# Mutating a nanobody against TsaE

The target is the Bacteroidota tRNA threonylcarbamoyladenosine biosynthesis protein TsaE: MEITIKSLDTIHEAAKEFIKGMGKGKVFAFYGKMGAGKTTFIKALCEVLGVEDVITSPTFSLINEYTDGQGNPIYHFDFYRIKKLEEVYDMGYEDYFYSGCLCLLEWPELIEGILPEDVVKITIEEQADGTRKLVCS

The starting binder is a 117-residue nanobody: QVQLQESGGGLVQAGGSLRLSCKASGISFPPLAMTWYRQAPGKERELVALILRNGRTHTVDSVKGRFTISRDNVQNTVYLEMNNLKPEDTAVYYCNALWYGEPDDYWGQGTQVTVSS

Co-folded model of the target and the binder:
């Protein structure tokens, strides 16, 4: 799947298209440079799913838990500041990745070796015209 | 079968107003999002406005302040209030609804809006 985010006023429509393409996927790993729009897109996605909580990147806490509009948990991770894989083991990541609940991962590069086999990898890249392109692999 | 039926389109002079309606039938639980799109002749279909299940709305800049999306959950109907209409608003307007867990979203047949100058 490939989605273009033309501007902030269309980001929720892009999130709607993402939901249509999610299939049975539960763990989504978001790749992209700082400022590419990962957190902004994840916020829009959660809002479409009915999350009422304040949605921010959990850079220091590693994880935020939200509740969607149907009462299901959504787990939002940010691995930007980890230095060792032991920090991820210490948080008990398996309880989240194998929970059957939606997991949205920012900065997954240091944890590639522990991503579940069925992880969906998403790349967000800023284009020359300022739009963002979101590509699933 | 889920069906979306648009109504309320027509011919109106510039500066006028229309209220579009989209009634959903064949499914009883609320969608994640209901969306109005429009397509002018020779152009791609474009987003106009979106309303989320929690009532939050998003409207594109070109119609912000002129168009308002709203919803009546009792009647299973979404509305588009269109004010200060301009000739460039001329298009077929389509209602769209997305439910979580469904393989695809659902589309209405469209309703024509024509704004004369």

The site includes helical target residues from His12 to Lys20 and Glu47 to Leu49, with nearby loop and strand positions such as Asp9, Glu52, Gln70 and Asn72. Numbering is sequential along each chain, without antibody conventions. Every structure and binding outcome here is computed, not measured.

Each step mutates the running best, initially the starting nanobody, which has no reliably modelled position on the target.

## Tyrosine in place of Arg56

Does tyrosine in place of the binder's Arg56 improve predicted binding? No, it is on par. Trading this CDR2 charge for an aromatic ring leaves the placement uncertain, and the starting design stays.

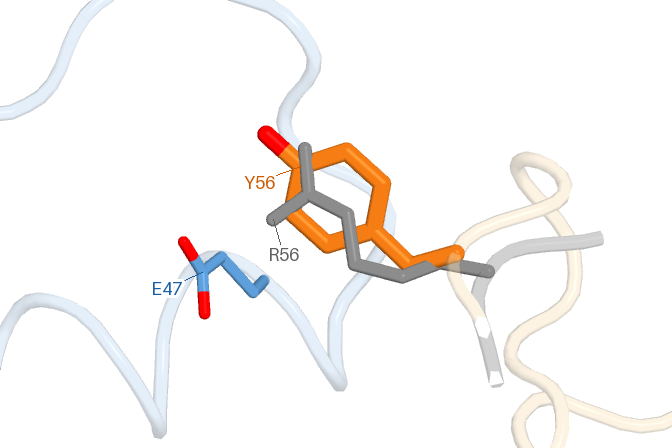
Tyrosine in place of Arg56 near target Glu47, with the old side chain gray, the new one orange and target residues blue. The close-ups each come from a single predicted structure, whose polar contacts are dashed; the text goes by what most predictions agree on, which may be fewer bonds.

## Tryptophan in place of Leu98, glutamate in place of Asp104

Is predicted binding diminished with tryptophan in place of Leu98 and glutamate in place of Asp104? Yes, it is. Both enlarge side chains in the binder's CDR3, but neither can be blamed individually, and there are no dependable contacts to consult.

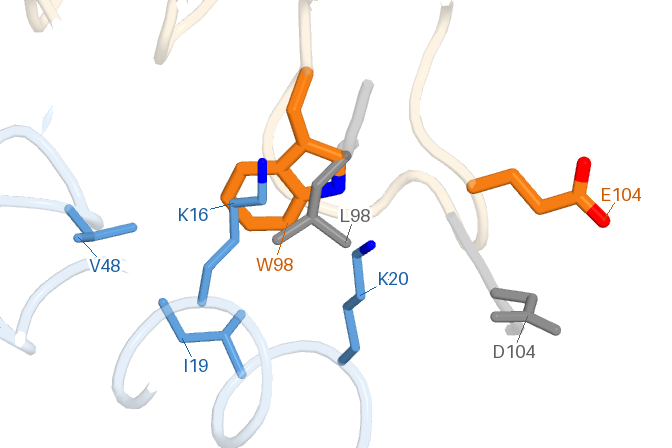
Tryptophan at 98 and glutamate at 104, with target Lys16, Ile19, Lys20 and Val48.

## Tyrosine in place of Leu32

What does tyrosine in place of the binder's Leu32 do to the modelled interaction? It loosens it. The CDR1 side chain becomes larger and more polar, but with both placements uncertain, the cause is unclear.

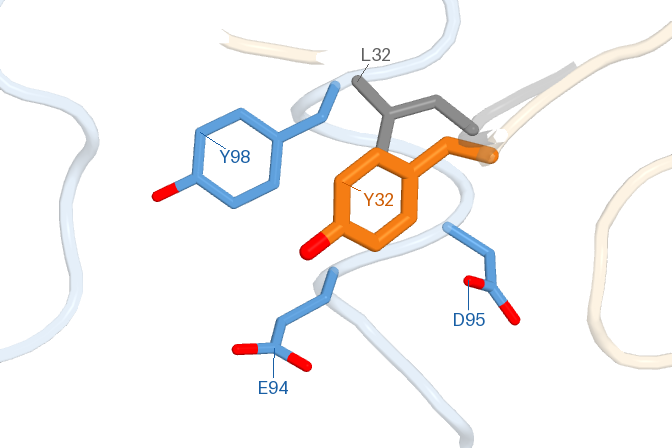
Tyrosine at 32 with target Glu94, Asp95 and Tyr98, the old binder laid onto the new pose.

## Isoleucine in place of Asp105

Is isoleucine in place of the binder's Asp105 predicted to strengthen or weaken binding? To weaken it. CDR3 loses a negative charge, though no trustworthy pose shows whether that is the reason.

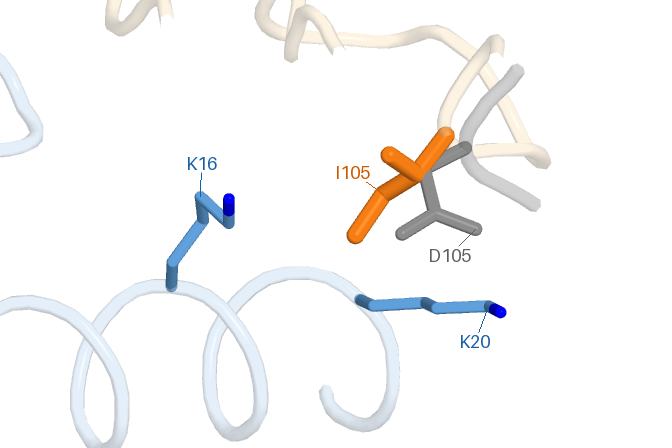
Isoleucine at 105, with target Lys16 and Lys20.

## Isoleucine in place of Leu32

Where does isoleucine in place of the binder's Leu32 stand in predicted binding? Behind the running best. The side chain only shifts its branch point, and the still uncertain placement offers no explanation. The starting design remains.

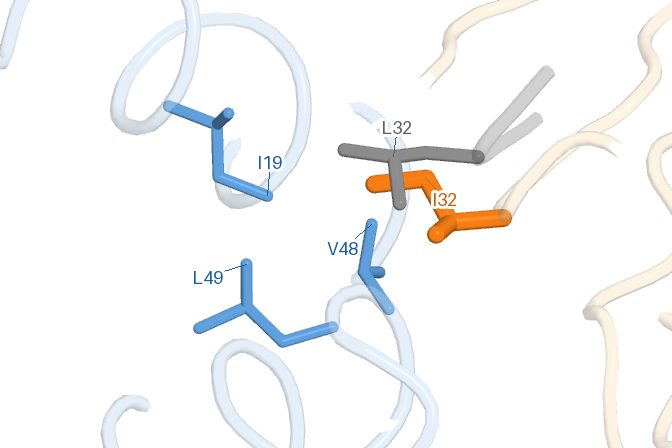
Isoleucine at 32, with target Ile19, Val48 and Leu49.

## Methionine in place of Ala33

Does methionine in place of the binder's Ala33 improve predicted binding? Yes, greatly. The nanobody now takes a well-defined position, with this CDR1 residue nestled against target His12, Lys16 and Val48.

Methionine's long, flexible, nonpolar side chain probably fills space that alanine cannot reach, between a histidine ring, a lysine's hydrocarbon stem and a valine. This variant becomes the running best.

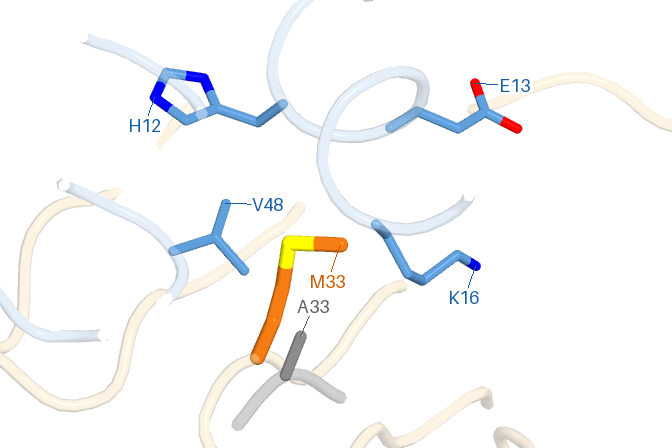
Methionine at 33, with target His12, Glu13, Lys16 and Val48.

## Methionine in place of Leu52

Is predicted binding diminished with methionine in place of the binder's Leu52? Yes, it is. In CDR2, leucine rests against target Glu47 and Val48. Methionine keeps both and reaches His12, while binder Arg56 gains packing on Glu47 and binder Leu47 leaves target Thr10.

The added contacts bring no benefit, perhaps because leucine's compact, branched shape fits better. Leucine stays.

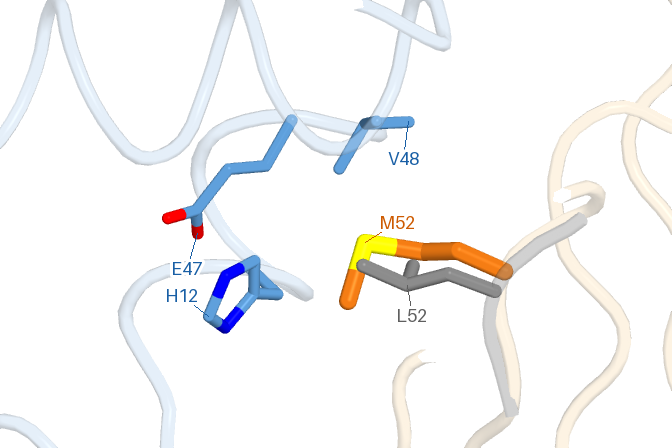
Methionine at 52, with target His12, Glu47 and Val48.

## Glutamine in place of Leu52

What does glutamine in place of the binder's Leu52 do to the modelled interaction? It loosens it severely. Leucine's packing against target Glu47 and Val48 gives way to an uncertain placement of the whole nanobody. A polar amide likely suits the nonpolar surface of Val48 poorly.

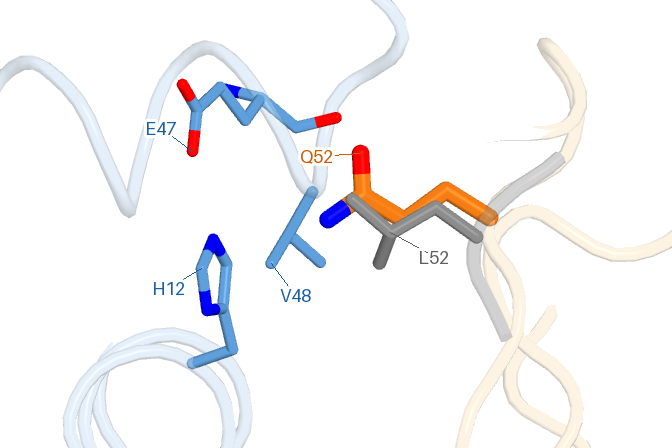
Glutamine at 52, with target His12, Glu47 and Val48.

## Glutamine in place of Leu52, glutamate in place of Arg56

Are glutamine in place of Leu52 and glutamate in place of Arg56 predicted to strengthen or weaken binding? To weaken it greatly. The defined pose disappears, along with the binder's Leu52 packing and its Arg56 salt bridge to target Glu47.

Glutamate could repel Glu47, but glutamine alone already unsettles the pose, so the cost of reversing the charge is unknown. Neither mutation is kept.

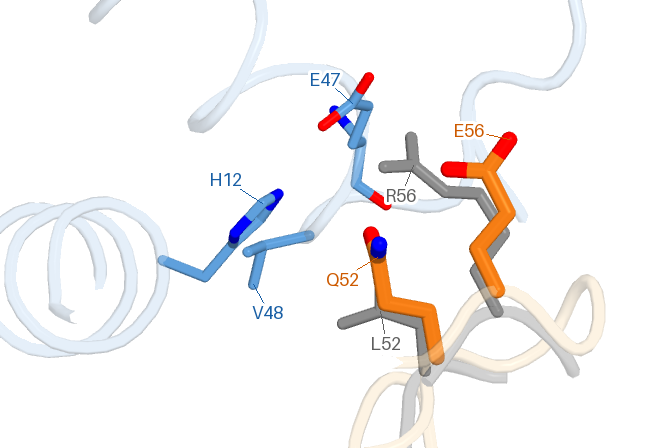
Glutamine at 52 and glutamate at 56, with target His12, Glu47 and Val48.

## Arginine in place of Asp104

Where does arginine in place of the binder's Asp104 stand in predicted binding? Level with the running best. Aspartate forms a salt bridge with target Lys20, whereas arginine lies against Ile19 and Lys20 and hydrogen bonds to the Ile19 backbone.

Elsewhere, binder Tyr100 trades its hydrogen bond to target Asn72 for one to the Leu49 backbone, and binder Asp105 loses its salt bridge to Lys16. Gains and losses seem to cancel, and aspartate stays.

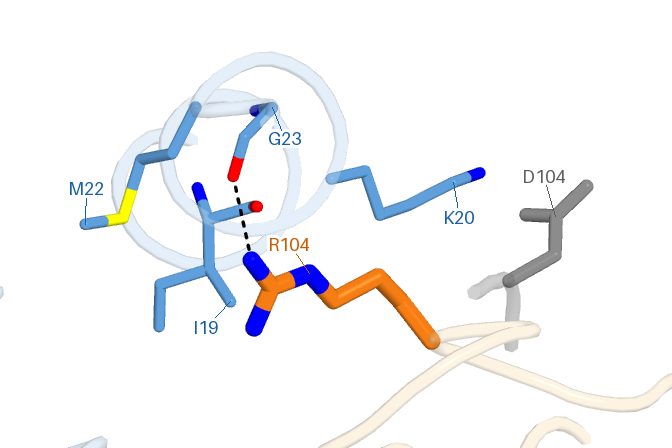
Arginine at 104, with target Ile19, Lys20, Met22 and Gly23.

## Leucine in place of Arg53

Does leucine in place of the binder's Arg53 improve predicted binding? Yes, it does. In CDR2, arginine hydrogen bonds to the backbone of target Gly69, which leucine only grazes. Farther away, binder Asp105 gains packing against target Lys16.

These contacts do not readily explain the gain, though they suggest the hydrogen bond is dispensable. Leu53 joins Met33 in the running best.

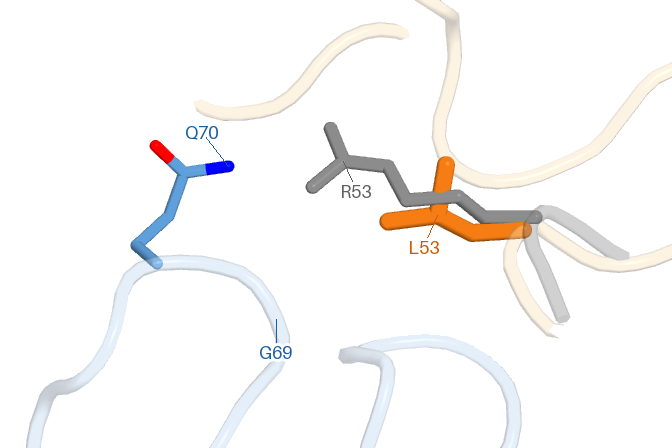
Leucine at 53, with target Gly69 and Gln70.

## Arginine in place of Pro103

Is predicted binding diminished with arginine in place of the binder's Pro103? Yes, it is. Proline, in CDR3, just brushes target Lys20. Arginine reaches Met22 and hydrogen bonds to the Gly23 backbone, but approaches the positive Lys26. Binder Tyr100 shifts its packing from target Gln70 to Ile19 and Leu49, and binder Asp105 loses packing on Lys16.

Charge repulsion and the loss of proline's rigidity may offset the new contacts. Proline stays.

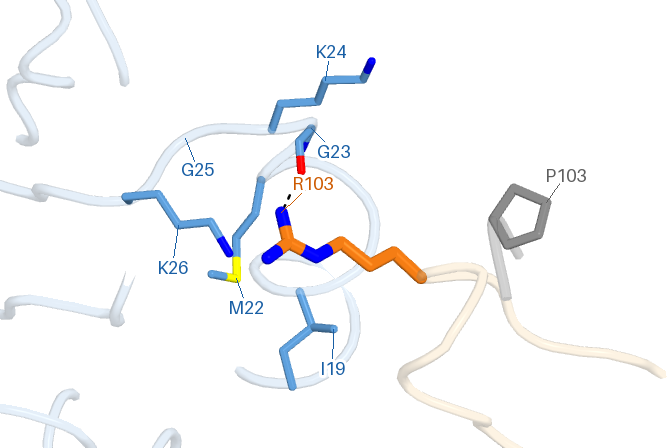
Arginine at 103, with target Ile19, Met22, Gly23 and Lys26.

## Asparagine in place of Leu52

What does asparagine in place of the binder's Leu52 do to the modelled interaction? It loosens it sharply. A hydrogen bond to the backbone of target Glu47 replaces the packing against Glu47 and Val48. A few contacts appear nearby, but binder Met33 loses target His12, and binder Leu98 and Asp105 lose packing on Ile19 and Lys16, respectively.

As with glutamine, a polar group seems a poor substitute for nonpolar packing here, and leucine stays.

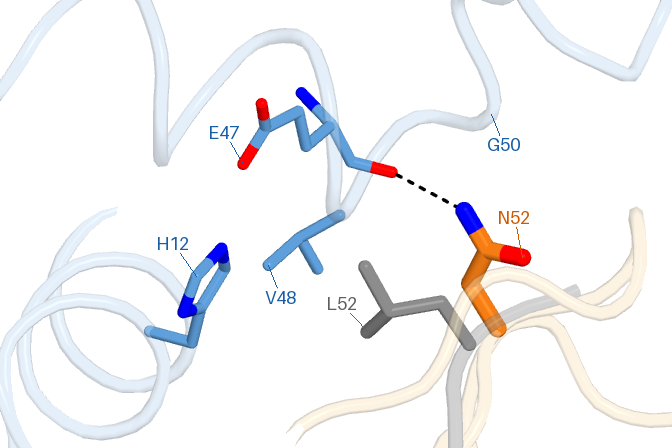
Asparagine at 52, with target His12, Glu47, Val48 and Gly50.

## Threonine in place of Asn54, isoleucine in place of Thr57

Are threonine in place of Asn54 and isoleucine in place of Thr57 predicted to strengthen or weaken binding? To strengthen it. In the binder's CDR2, Asn54 rests on target Glu52, while threonine meets both Glu52 and Gly50. Position 57 makes no lasting target contact before or after, and binder Arg56 gains packing on Glu47.

Threonine may fit the target loop more snugly, or isoleucine may steady CDR2. Neither is tested alone, and both are carried forward.

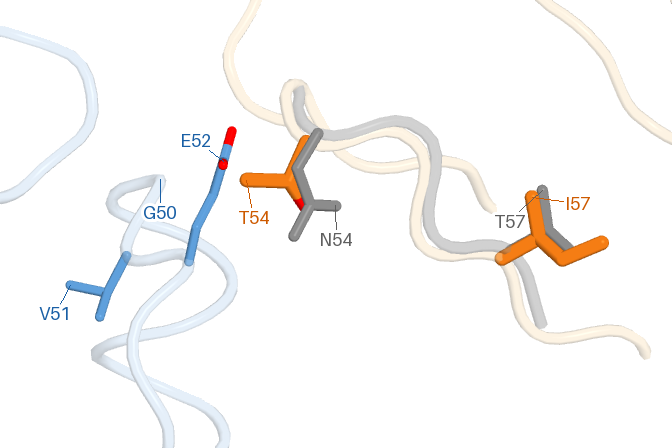
Threonine at 54 and isoleucine at 57, with target Gly50, Val51 and Glu52.

## Serine in place of Gly101, arginine in place of Pro103

Where do serine in place of Gly101 and arginine in place of Pro103 leave predicted binding? Level with the running best. Binder position 101 has no stable target contact either way. Arginine replaces proline's faint touch on target Lys20 with a hydrogen bond to the Gly23 backbone, again near Lys26. Binder Tyr100 exchanges target Gln70 and Asn72 for Leu49, and binder Leu98 leaves Ile19.

Serine cannot be credited with offsetting arginine, because the running best has also changed since that earlier step. Neither mutation is kept.

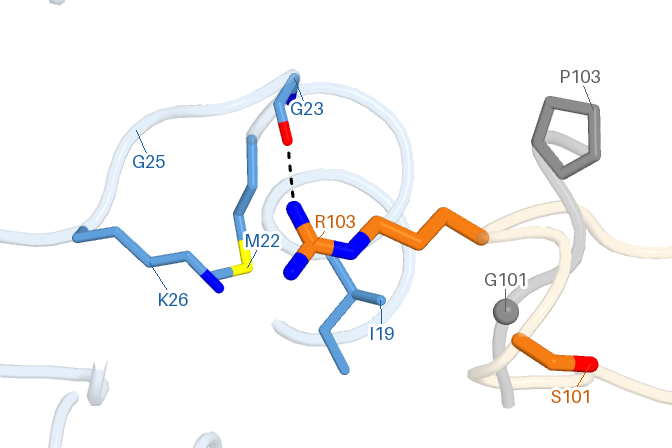
Serine at 101 and arginine at 103, with target Ile19, Met22, Gly23 and Lys26.

## The resulting nanobody

The overall best carries Met33, Leu53, Thr54 and Ile57, with a confidently modelled interface and far better predicted binding than the start: QVQLQESGGGLVQAGGSLRLSCKASGISFPPLMMTWYRQAPGKERELVALILLTGRIHTVDSVKGRFTISRDNVQNTVYLEMNNLKPEDTAVYYCNALWYGEPDDYWGQGTQVTVSS

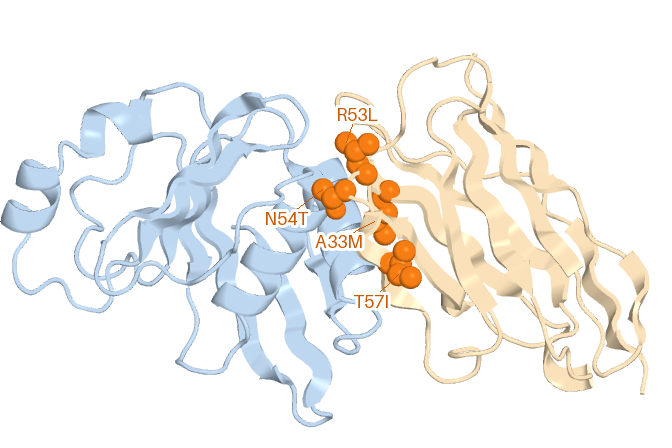
The whole complex, with the target pale blue, the binder pale orange and side chains that differ from the start as orange spheres.

## What does this target want from a binder?

The predictions favor a nonpolar center around target Val48, with the binder's long Met33 also reaching His12 and Lys16, and its branched Leu52 meeting Glu47. Binder Leu32 and Leu98 extend the packing to target Leu49 and Ile19. In CDR2, the favored choices are leucine at 53 and the pairing of Thr54 with Ile57.

Charged and polar partners surround this center. Binder Arg56 pairs with target Glu47, Asp104 with Lys20, and Asp105 with Lys16 and Lys20, although arginine serves about equally at 104. Binder Tyr37, His58, Asn96 and Tyr100 hydrogen bond to target Glu13, Asp9, Lys16 and Asn72, respectively, but their individual worth is untested.

Above all, the predictions argue against polar amides at binder position 52. Methionine there is also unfavorable, and arginine at 103, near target Lys26, brings no gain. At both positions, reaching more target residues is not enough to improve predicted binding.